# Redesigning a minibinder against a restriction endonuclease

Our target is a restriction endonuclease from Aristophania vespae.

Target sequence: MPPDLPLISLAFIILLKITNRFTQKRKAWRLIKQLIHYYAGNLAIKRQQSLTLDSYGKVQKRLWNKECLYFCNTQILPLLKKERLSSYWPRFEKRTLHYIERQCRKYDKTSARSPVFAKALQVTTKMDPLEYERLCAELLKQSGWKAYVTPVGSDQGTDVIATRNGVMMVVQCKLYSRPVGNRAVQEIIAARAYHHAQLAAVVTNSRYTRHAHQLAASTGVHLLHHRDLQNFTEKKTLATKTLL

Starting binder: SREKEIKEARSLLISQIQQFLAFRKQVKKIYEDNDDDDDDDKLEKLEKIMAKKIKQMSKTLISAAMRLLQLLQQ

Modelled complex:
Amino acid sequence: MPPDLPLISLAFIILLKITNRFTQKRKAWRLIKQLIHYYAGNLAIKRQQSLTLDSYGKVQKRLWNKECLYFCNTQILPLLKKERLSSYWPRFEKRTLHYIERQCRKYDKTSARSPVFAKALQVTTKMDPLEYERLCAELLKQSGWKAYVTPVGSDQGTDVIATRNGVMMVVQCKLYSRPVGNRAVQEIIAARAYHHAQLAAVVTNSRYTRHAHQLAASTGVHLLHHRDLQNFTEKKTLATKTLL
Amino acid sequence: SREKEIKEARSLLISQIQQFLAFRKQVKKIYEDNDDDDDDDKLEKLEKIMAKKIKQMSKTLISAAMRLLQLLQQ
Repeated sequence: MPPDLPLISLAFIILLKITNRFTQKRKAWRLIKQLIHYYAGNLAIKRQQSLTLDSYGKVQKRLWNKECLYFCNTQILPLLKKERLSSYWPRFEKRTLHYIERQCRKYDKTSARSPVFAKALQVTTKMDPLEYERLCAELLKQSGWKAYVTPVGSDQGTDVIATRNGVMMVVQCKLYSRPVGNRAVQEIIAARAYHHAQLAAVVTNSRYTRHAHQLAASTGVHLLHHRDLQNFTEKKTLATKTLL
Repeated sequence: SREKEIKEARSLLISQIQQFLAFRKQVKKIYEDNDDDDDDDKLEKLEKIMAKKIKQMSKTLISAAMRLLQLLQQ
């Protein structure tokens, strides 16, 4: 056999191994960052609660380190395993911890500049649902929307109506202790049609069921956490990659 | 001549394989040198540069491999 055929085969094997490994490594890091951004508020609050001072005024990080490891083991590693990327985790562990710390500090600076956003960090399920709707409207105003809470019983399953640059969005707000399901998505789809709106969103303090994600993806409904609102614009409809 | 063209194509392909493997070593070193660095922006810029270089080197490697394959099929 001519030796050149094995050489060509070797070249393609090397090419595939190197490019695939590099591509998957970058995908893994991108997923880790997206997850940290999704939970940044929770992590920032936990960091503030977990940092203590010793008797000499030095900041002690033991509880915070424990919380970070808990987050990695319960949120990051399961996602990487699902995507068949968990073998890359040892290479990213230190980088992840540094990134979490940086994002928490960034979040603290942002909340210090915005009283509305600071209030959003303190949302609990004991909050009055109408107060939650008003908070969501105020957060949308922070990103340039003209937003208002609809009067009770008058707007056919819509809690907030928002307009920006000629685009109307209908929003339903769900202050829940459990994941938001399909029903909220179905309701806002109907409200979008009724109001002839271009965009429809559900907003919650919680998370969404798998079936809610599936229905939202097929119908173009945005599934948001209230912390997403101050950075949400009509132009983000093109960047609709689903978070958890 | 055809034999000369094959010899030149083989030499180029070996050179491109060697360059690709050398670059893989550089990628490993970059990650090792930046393992303790908390500046994600720096590492992300380096990753973009590496991705661009991998794309460029992949095109040249494929071109060299396909040229040699084409000459062997004549």

Every structure and every effect on binding here comes from a model's prediction of the interface, and none is measured.

## I14V and D40Q

We begin with two replacements in the binder, I14V and D40Q, and their predicted effect is neutral. Valine keeps isoleucine's contact with target L7. Glutamine gives up aspartate's hydrogen bond to target W29 and its salt bridge to R95, resting against R95 and H98 instead. Those losses carry no evident cost, and the starting design remains the current lead.

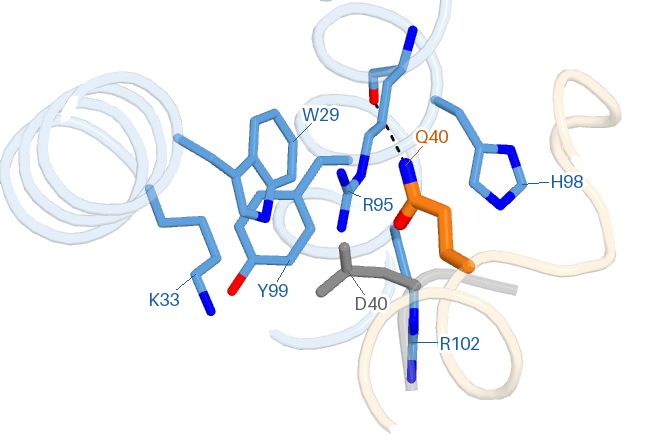
D40Q, with the old side chain gray, the new one orange, and target residues including W29, R95 and H98 blue. These views use one predicted model apiece and draw its polar contacts as dashes; the text follows the consensus of the predictions, so the two can differ.

## A65K and L68H

Next, A65K with L68H is computed to be unfavorable. In the binder's second helix, A65 lies against target F12, and L68 against D4 and I8. After the replacements the binder sits differently, with lysine beside target L5 and I8 and histidine lacking a stable partner. This largely nonpolar patch probably suits polar side chains poorly, though we cannot separate the two.

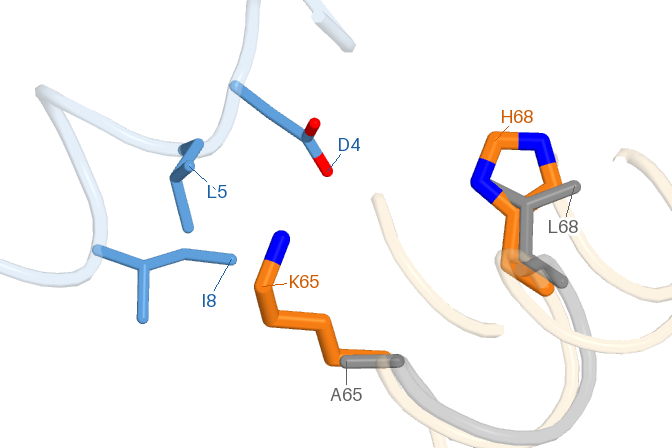
A65K and L68H near target D4, L5 and I8, with the old binder overlaid on the new pose.

## K28D

For K28D, the predicted effect is neutral. This first-helix lysine has no lasting target contact, whereas aspartate pairs with target R21 and K25. Meanwhile, binder D41, E44 and E47 lose their salt bridges, so gains and losses may cancel. We keep K28.

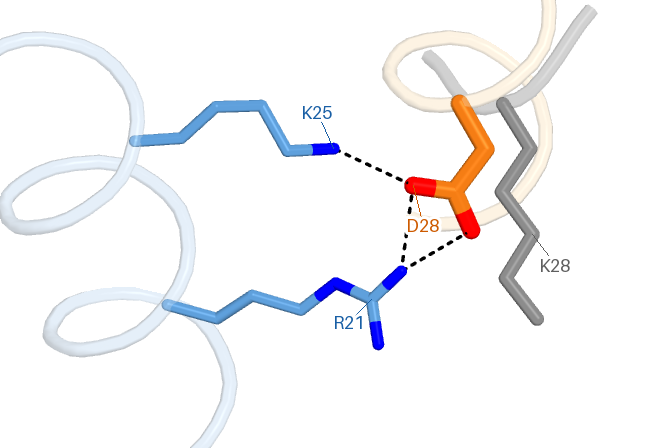
K28D beside target R21 and K25.

## Y31F

Y31F has a negative predicted effect. Tyrosine, late in the first helix, leans on target K25, while phenylalanine only grazes K25 and R91. The missing hydroxyl is the sole difference, which suggests that these charged surroundings prefer a polar group.

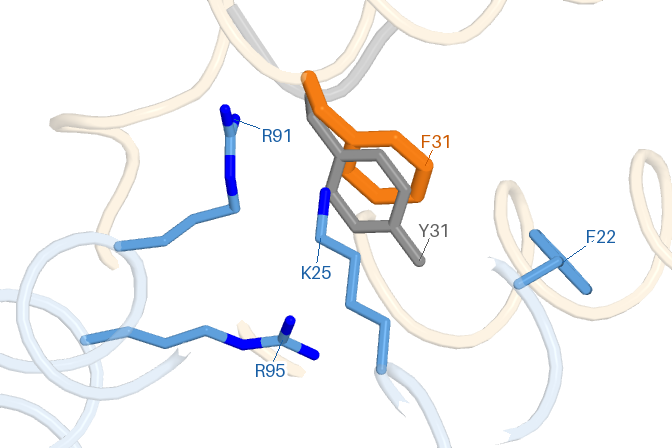
Y31F among target F22, K25, R91 and R95.

## D38A

Now take D38A, in the loop between the helices, which is computed to be favorable. Aspartate touches target H98, and alanine touches R95 as well. Binder D40 also gains a salt bridge to target K33, and binder L61 reaches target A11. Perhaps a small, uncharged residue lets the loop settle better. This design becomes the current lead.

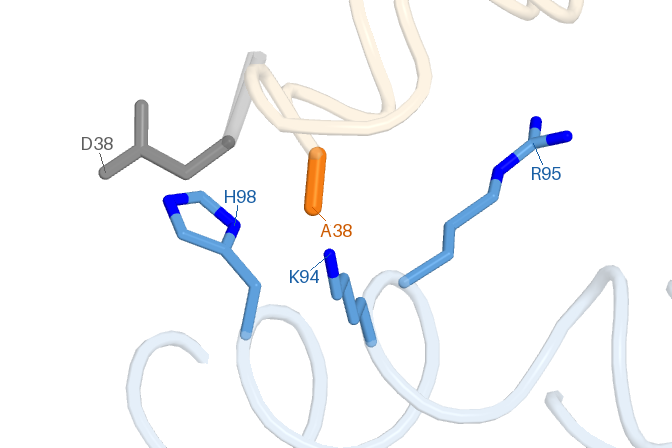
D38A near target K94, R95 and H98.

## L13K

With L13K, the predicted effect is strongly negative. Leucine, on the first helix, nestles against target L7 and I8. With lysine there, the binder can no longer be placed reliably. A likely reason is the cost of burying a charge among hydrophobic side chains.

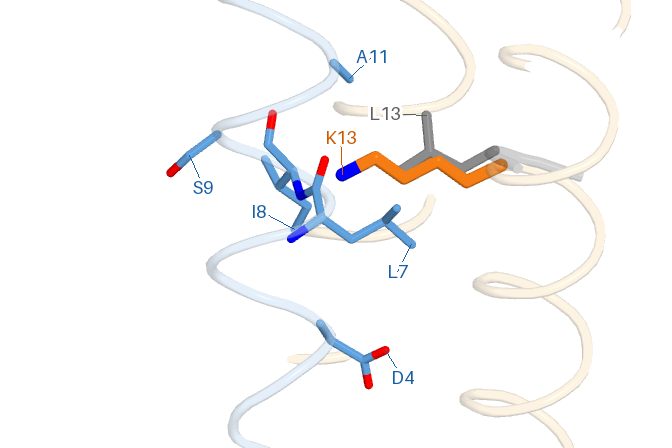
L13K overlaid on the earlier design's pose, near target L7, I8 and A11.

## Y31E and D40E

Together, Y31E and D40E have a positive predicted effect. In the current lead, Y31 only brushes target F22 and R95, but glutamate forms salt bridges with K25 and R91. At binder position 40, the longer acid keeps target W29, R95 and Y99, loses the bridge to K33 and reaches R102. Both acids plausibly suit this basic surface, though neither can claim the credit alone. We carry both forward with D38A.

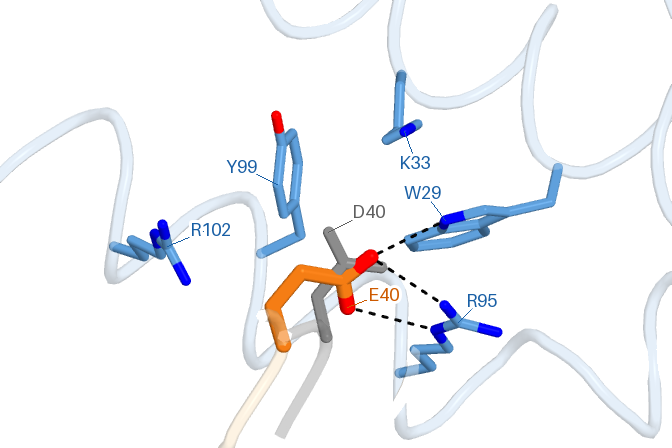
D40E among target W29, K33, R95, Y99 and R102.

## R24D and T60K

The pair R24D and T60K is computed to be neutral. Aspartate preserves arginine's contact with target I18 and adds a salt bridge to R21, while binder D36 loses its hydrogen bond to target H98. Position 60 has no consistent partner either way. The current lead stands.

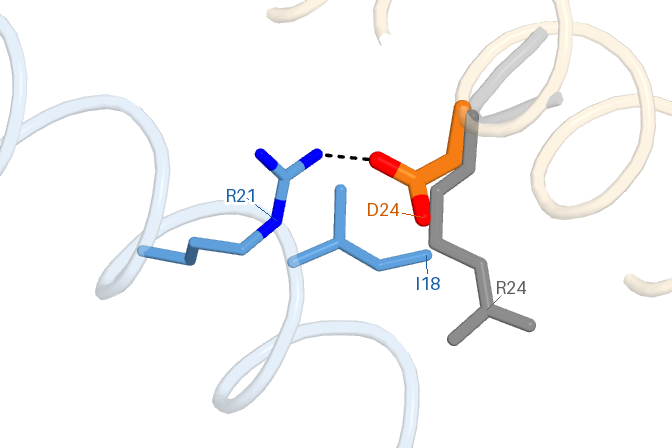
R24D beside target I18 and R21.

## R24D

What about R24D alone? Again the predicted effect is neutral. The contact with target I18 stays and the bridge to R21 appears, but binder E31 loses its bridge to target R91. We may simply be trading one charge pair for another.

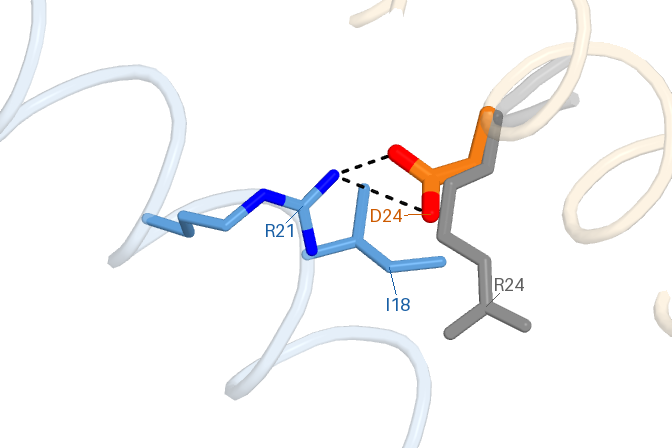
R24D as a single replacement, with target I18 and R21.

## D41E

D41E makes no appreciable computed difference. Aspartate, early in the second helix, forms a salt bridge with target R102, which glutamate merely skims. That bridge seems dispensable here, and we stay with D41.

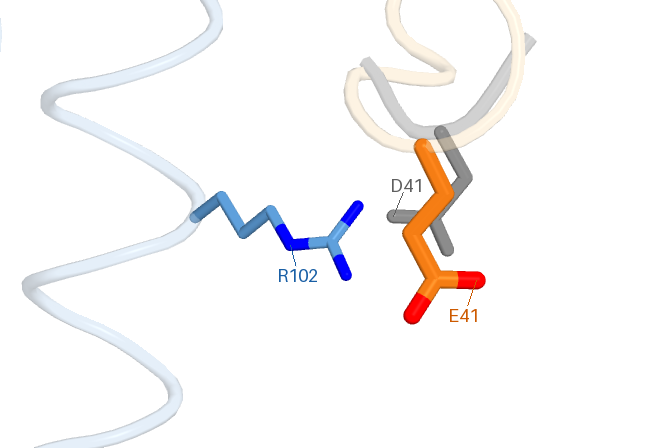
D41E next to target R102.

## E31M and A65I

Combining E31M with A65I is computed to be unfavorable. Methionine cannot make glutamate's salt bridges to target K25 and R91. Isoleucine retains alanine's contact with target F12 and adds A11, while binder L13 and F20 lose touch with target I8 and I14, respectively. The lost charge, the added bulk or both could be responsible.

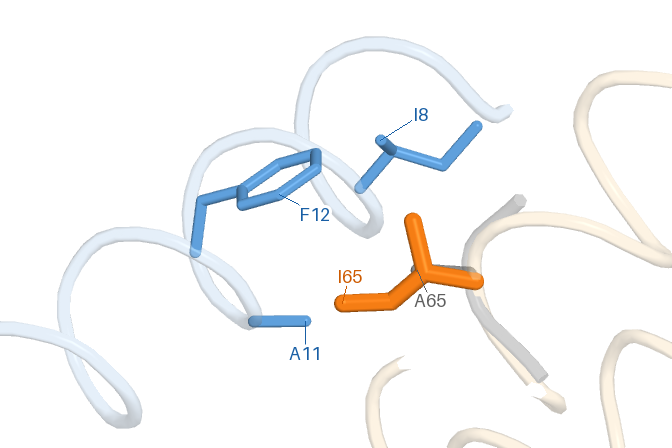
A65I near target I8, A11 and F12.

## A51G

A51G comes out neutral in the prediction. Alanine, in the second helix, rests on target F22, and glycine hardly reaches it. Binder M50 and I54 also cover that ring, which may be why the methyl group is not missed. We retain alanine.

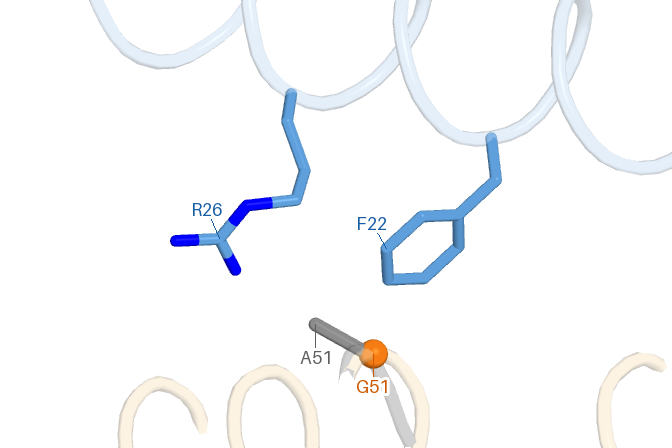
A51G beside target F22 and R26.

## L21F

The predicted effect of L21F is negative. Leucine and phenylalanine both meet target I14, so the local contacts do not explain it. Farther away, binder D36 exchanges a hydrogen bond to target H98 for a salt bridge to K94. Possibly the larger ring disturbs the overall fit.

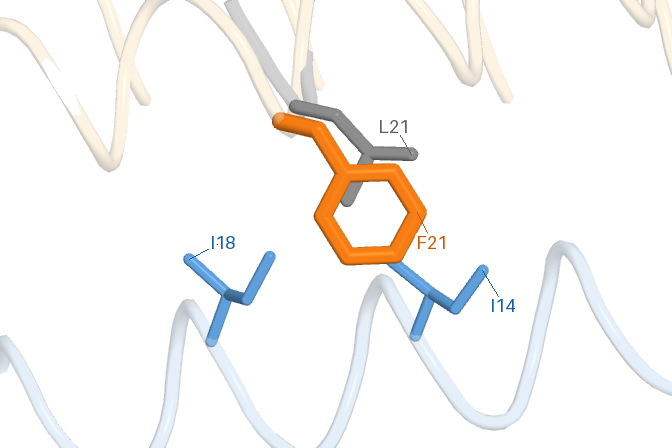
L21F near target I14 and I18.

## R24L

R24L is computed to be unfavorable. Leucine touches target I18 just as arginine does, although binder M50 loses target F22. Recall that aspartate is tolerated here. This position may prefer a polar side chain, with the sign of its charge mattering little.

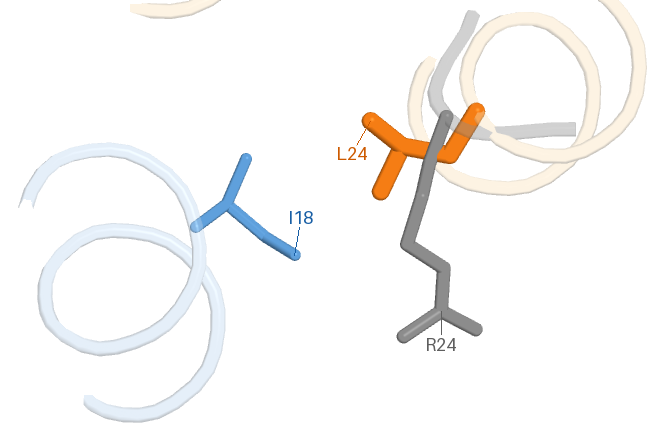
R24L next to target I18.

## L13Y and L61R

For L13Y with L61R, we see a large negative predicted effect. The leucines contact target L7 and I8 from the first helix and L15 from the second. In the new design the binder shifts, with tyrosine hydrogen-bonding to the backbone of target I8 and arginine lying along I8 and F12. Either replacement could be disrupting the hydrophobic fit.

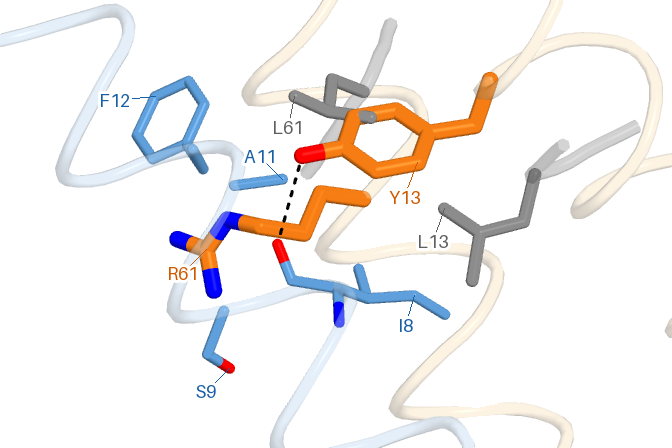
L13Y and L61R near target I8, S9, A11 and F12, with the old binder overlaid on the new pose.

## I14V

On its own, I14V is computed to be neutral. Both side chains reach target L7, so isoleucine's extra carbon appears to add little. The current lead is unchanged.

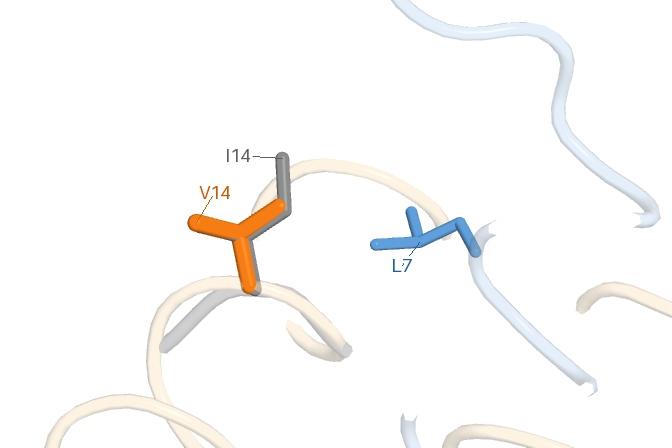
I14V beside target L7.

## D41W and L43E

D41W plus L43E is computed to be highly unfavorable. Tryptophan forfeits the salt bridge to target R102 and finds no lasting partner. Glutamate stays against target R95, as leucine does, and even adds a salt bridge. Since D41E loses the R102 bridge harmlessly, the bulky ring or the loss of leucine is the likelier cause, but we cannot tell which.

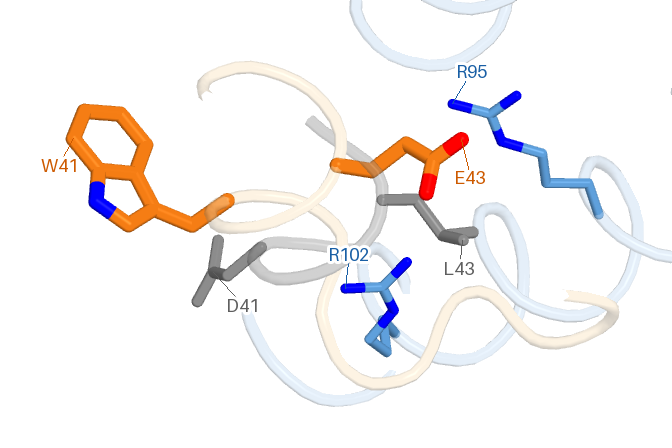
L43E and D41W with target R95 and R102.

## E31D and E40Y

The predicted effect of E31D with E40Y is sharply negative. Aspartate maintains the bridges to target K25 and R91. Tyrosine lies against target R95 and H98, without glutamate's hydrogen bond to W29 or its bridge to R95. Binder D35 and D36 also lose their hold on target K94 and H98. The contacts point toward the tyrosine, though no design isolates it.

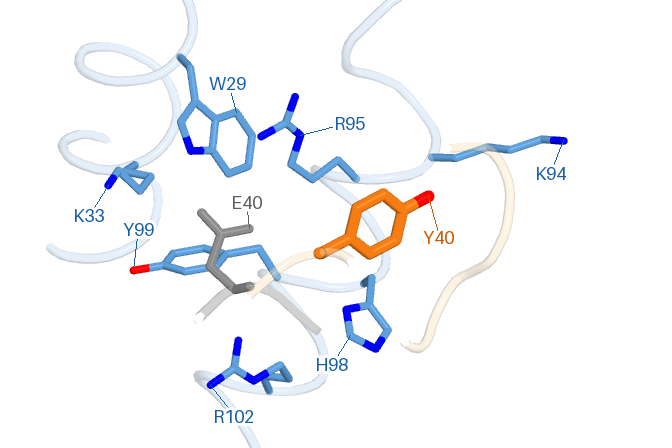
E40Y among target residues including W29, R95, H98 and Y99.

## What this target wants from a binder

The best design overall carries Y31E, D38A and D40E. It is computed to be far more favorable than the start, and its interface is predicted with confidence.

Final binder: SREKEIKEARSLLISQIQQFLAFRKQVKKIEEDNDDDADEDKLEKLEKIMAKKIKQMSKTLISAAMRLLQLLQQ

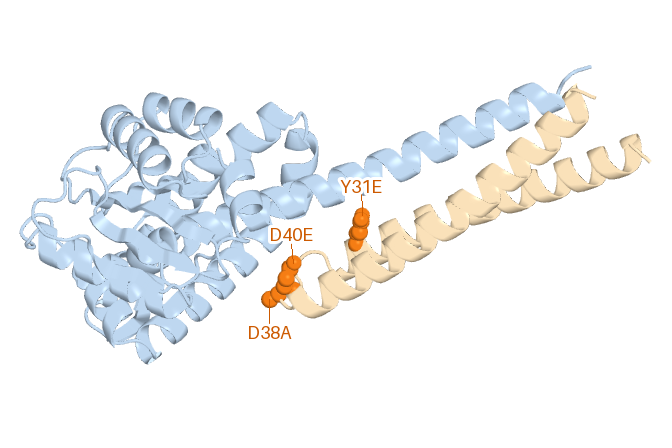
The final complex, with the target pale blue, the binder pale orange, and Y31E, D38A and D40E as orange spheres.

So what do the predictions favor? First, they favor a nonpolar face against the target's helical stretch from L7 to F22. Binder L13, I14, I17, F20 and L21 supply it from one helix, and M50, I54, L61, I62, A65, L68 and L69 from the other. At its edge, binder R10 pairs with target D4.

Second, they favor well-placed acids against the target's basic surface. Binder E31 meets target K25 and R91, and binder E40 meets target W29 and R95, with support from the binder's D35, D41, E44 and E47. Yet alanine is preferred to aspartate at binder position 38, and new salt bridges from positions 24 and 28 bring no predicted gain.

Finally, the predictions tolerate smaller side chains at binder positions 14 and 51, but argue against lysine at 13, phenylalanine at 21 or 31, and leucine at 24. Less certainly, because the replacements come in pairs, they also discourage polar residues at 61, 65 and 68, an acid at 43, and large aromatics at 40 and 41.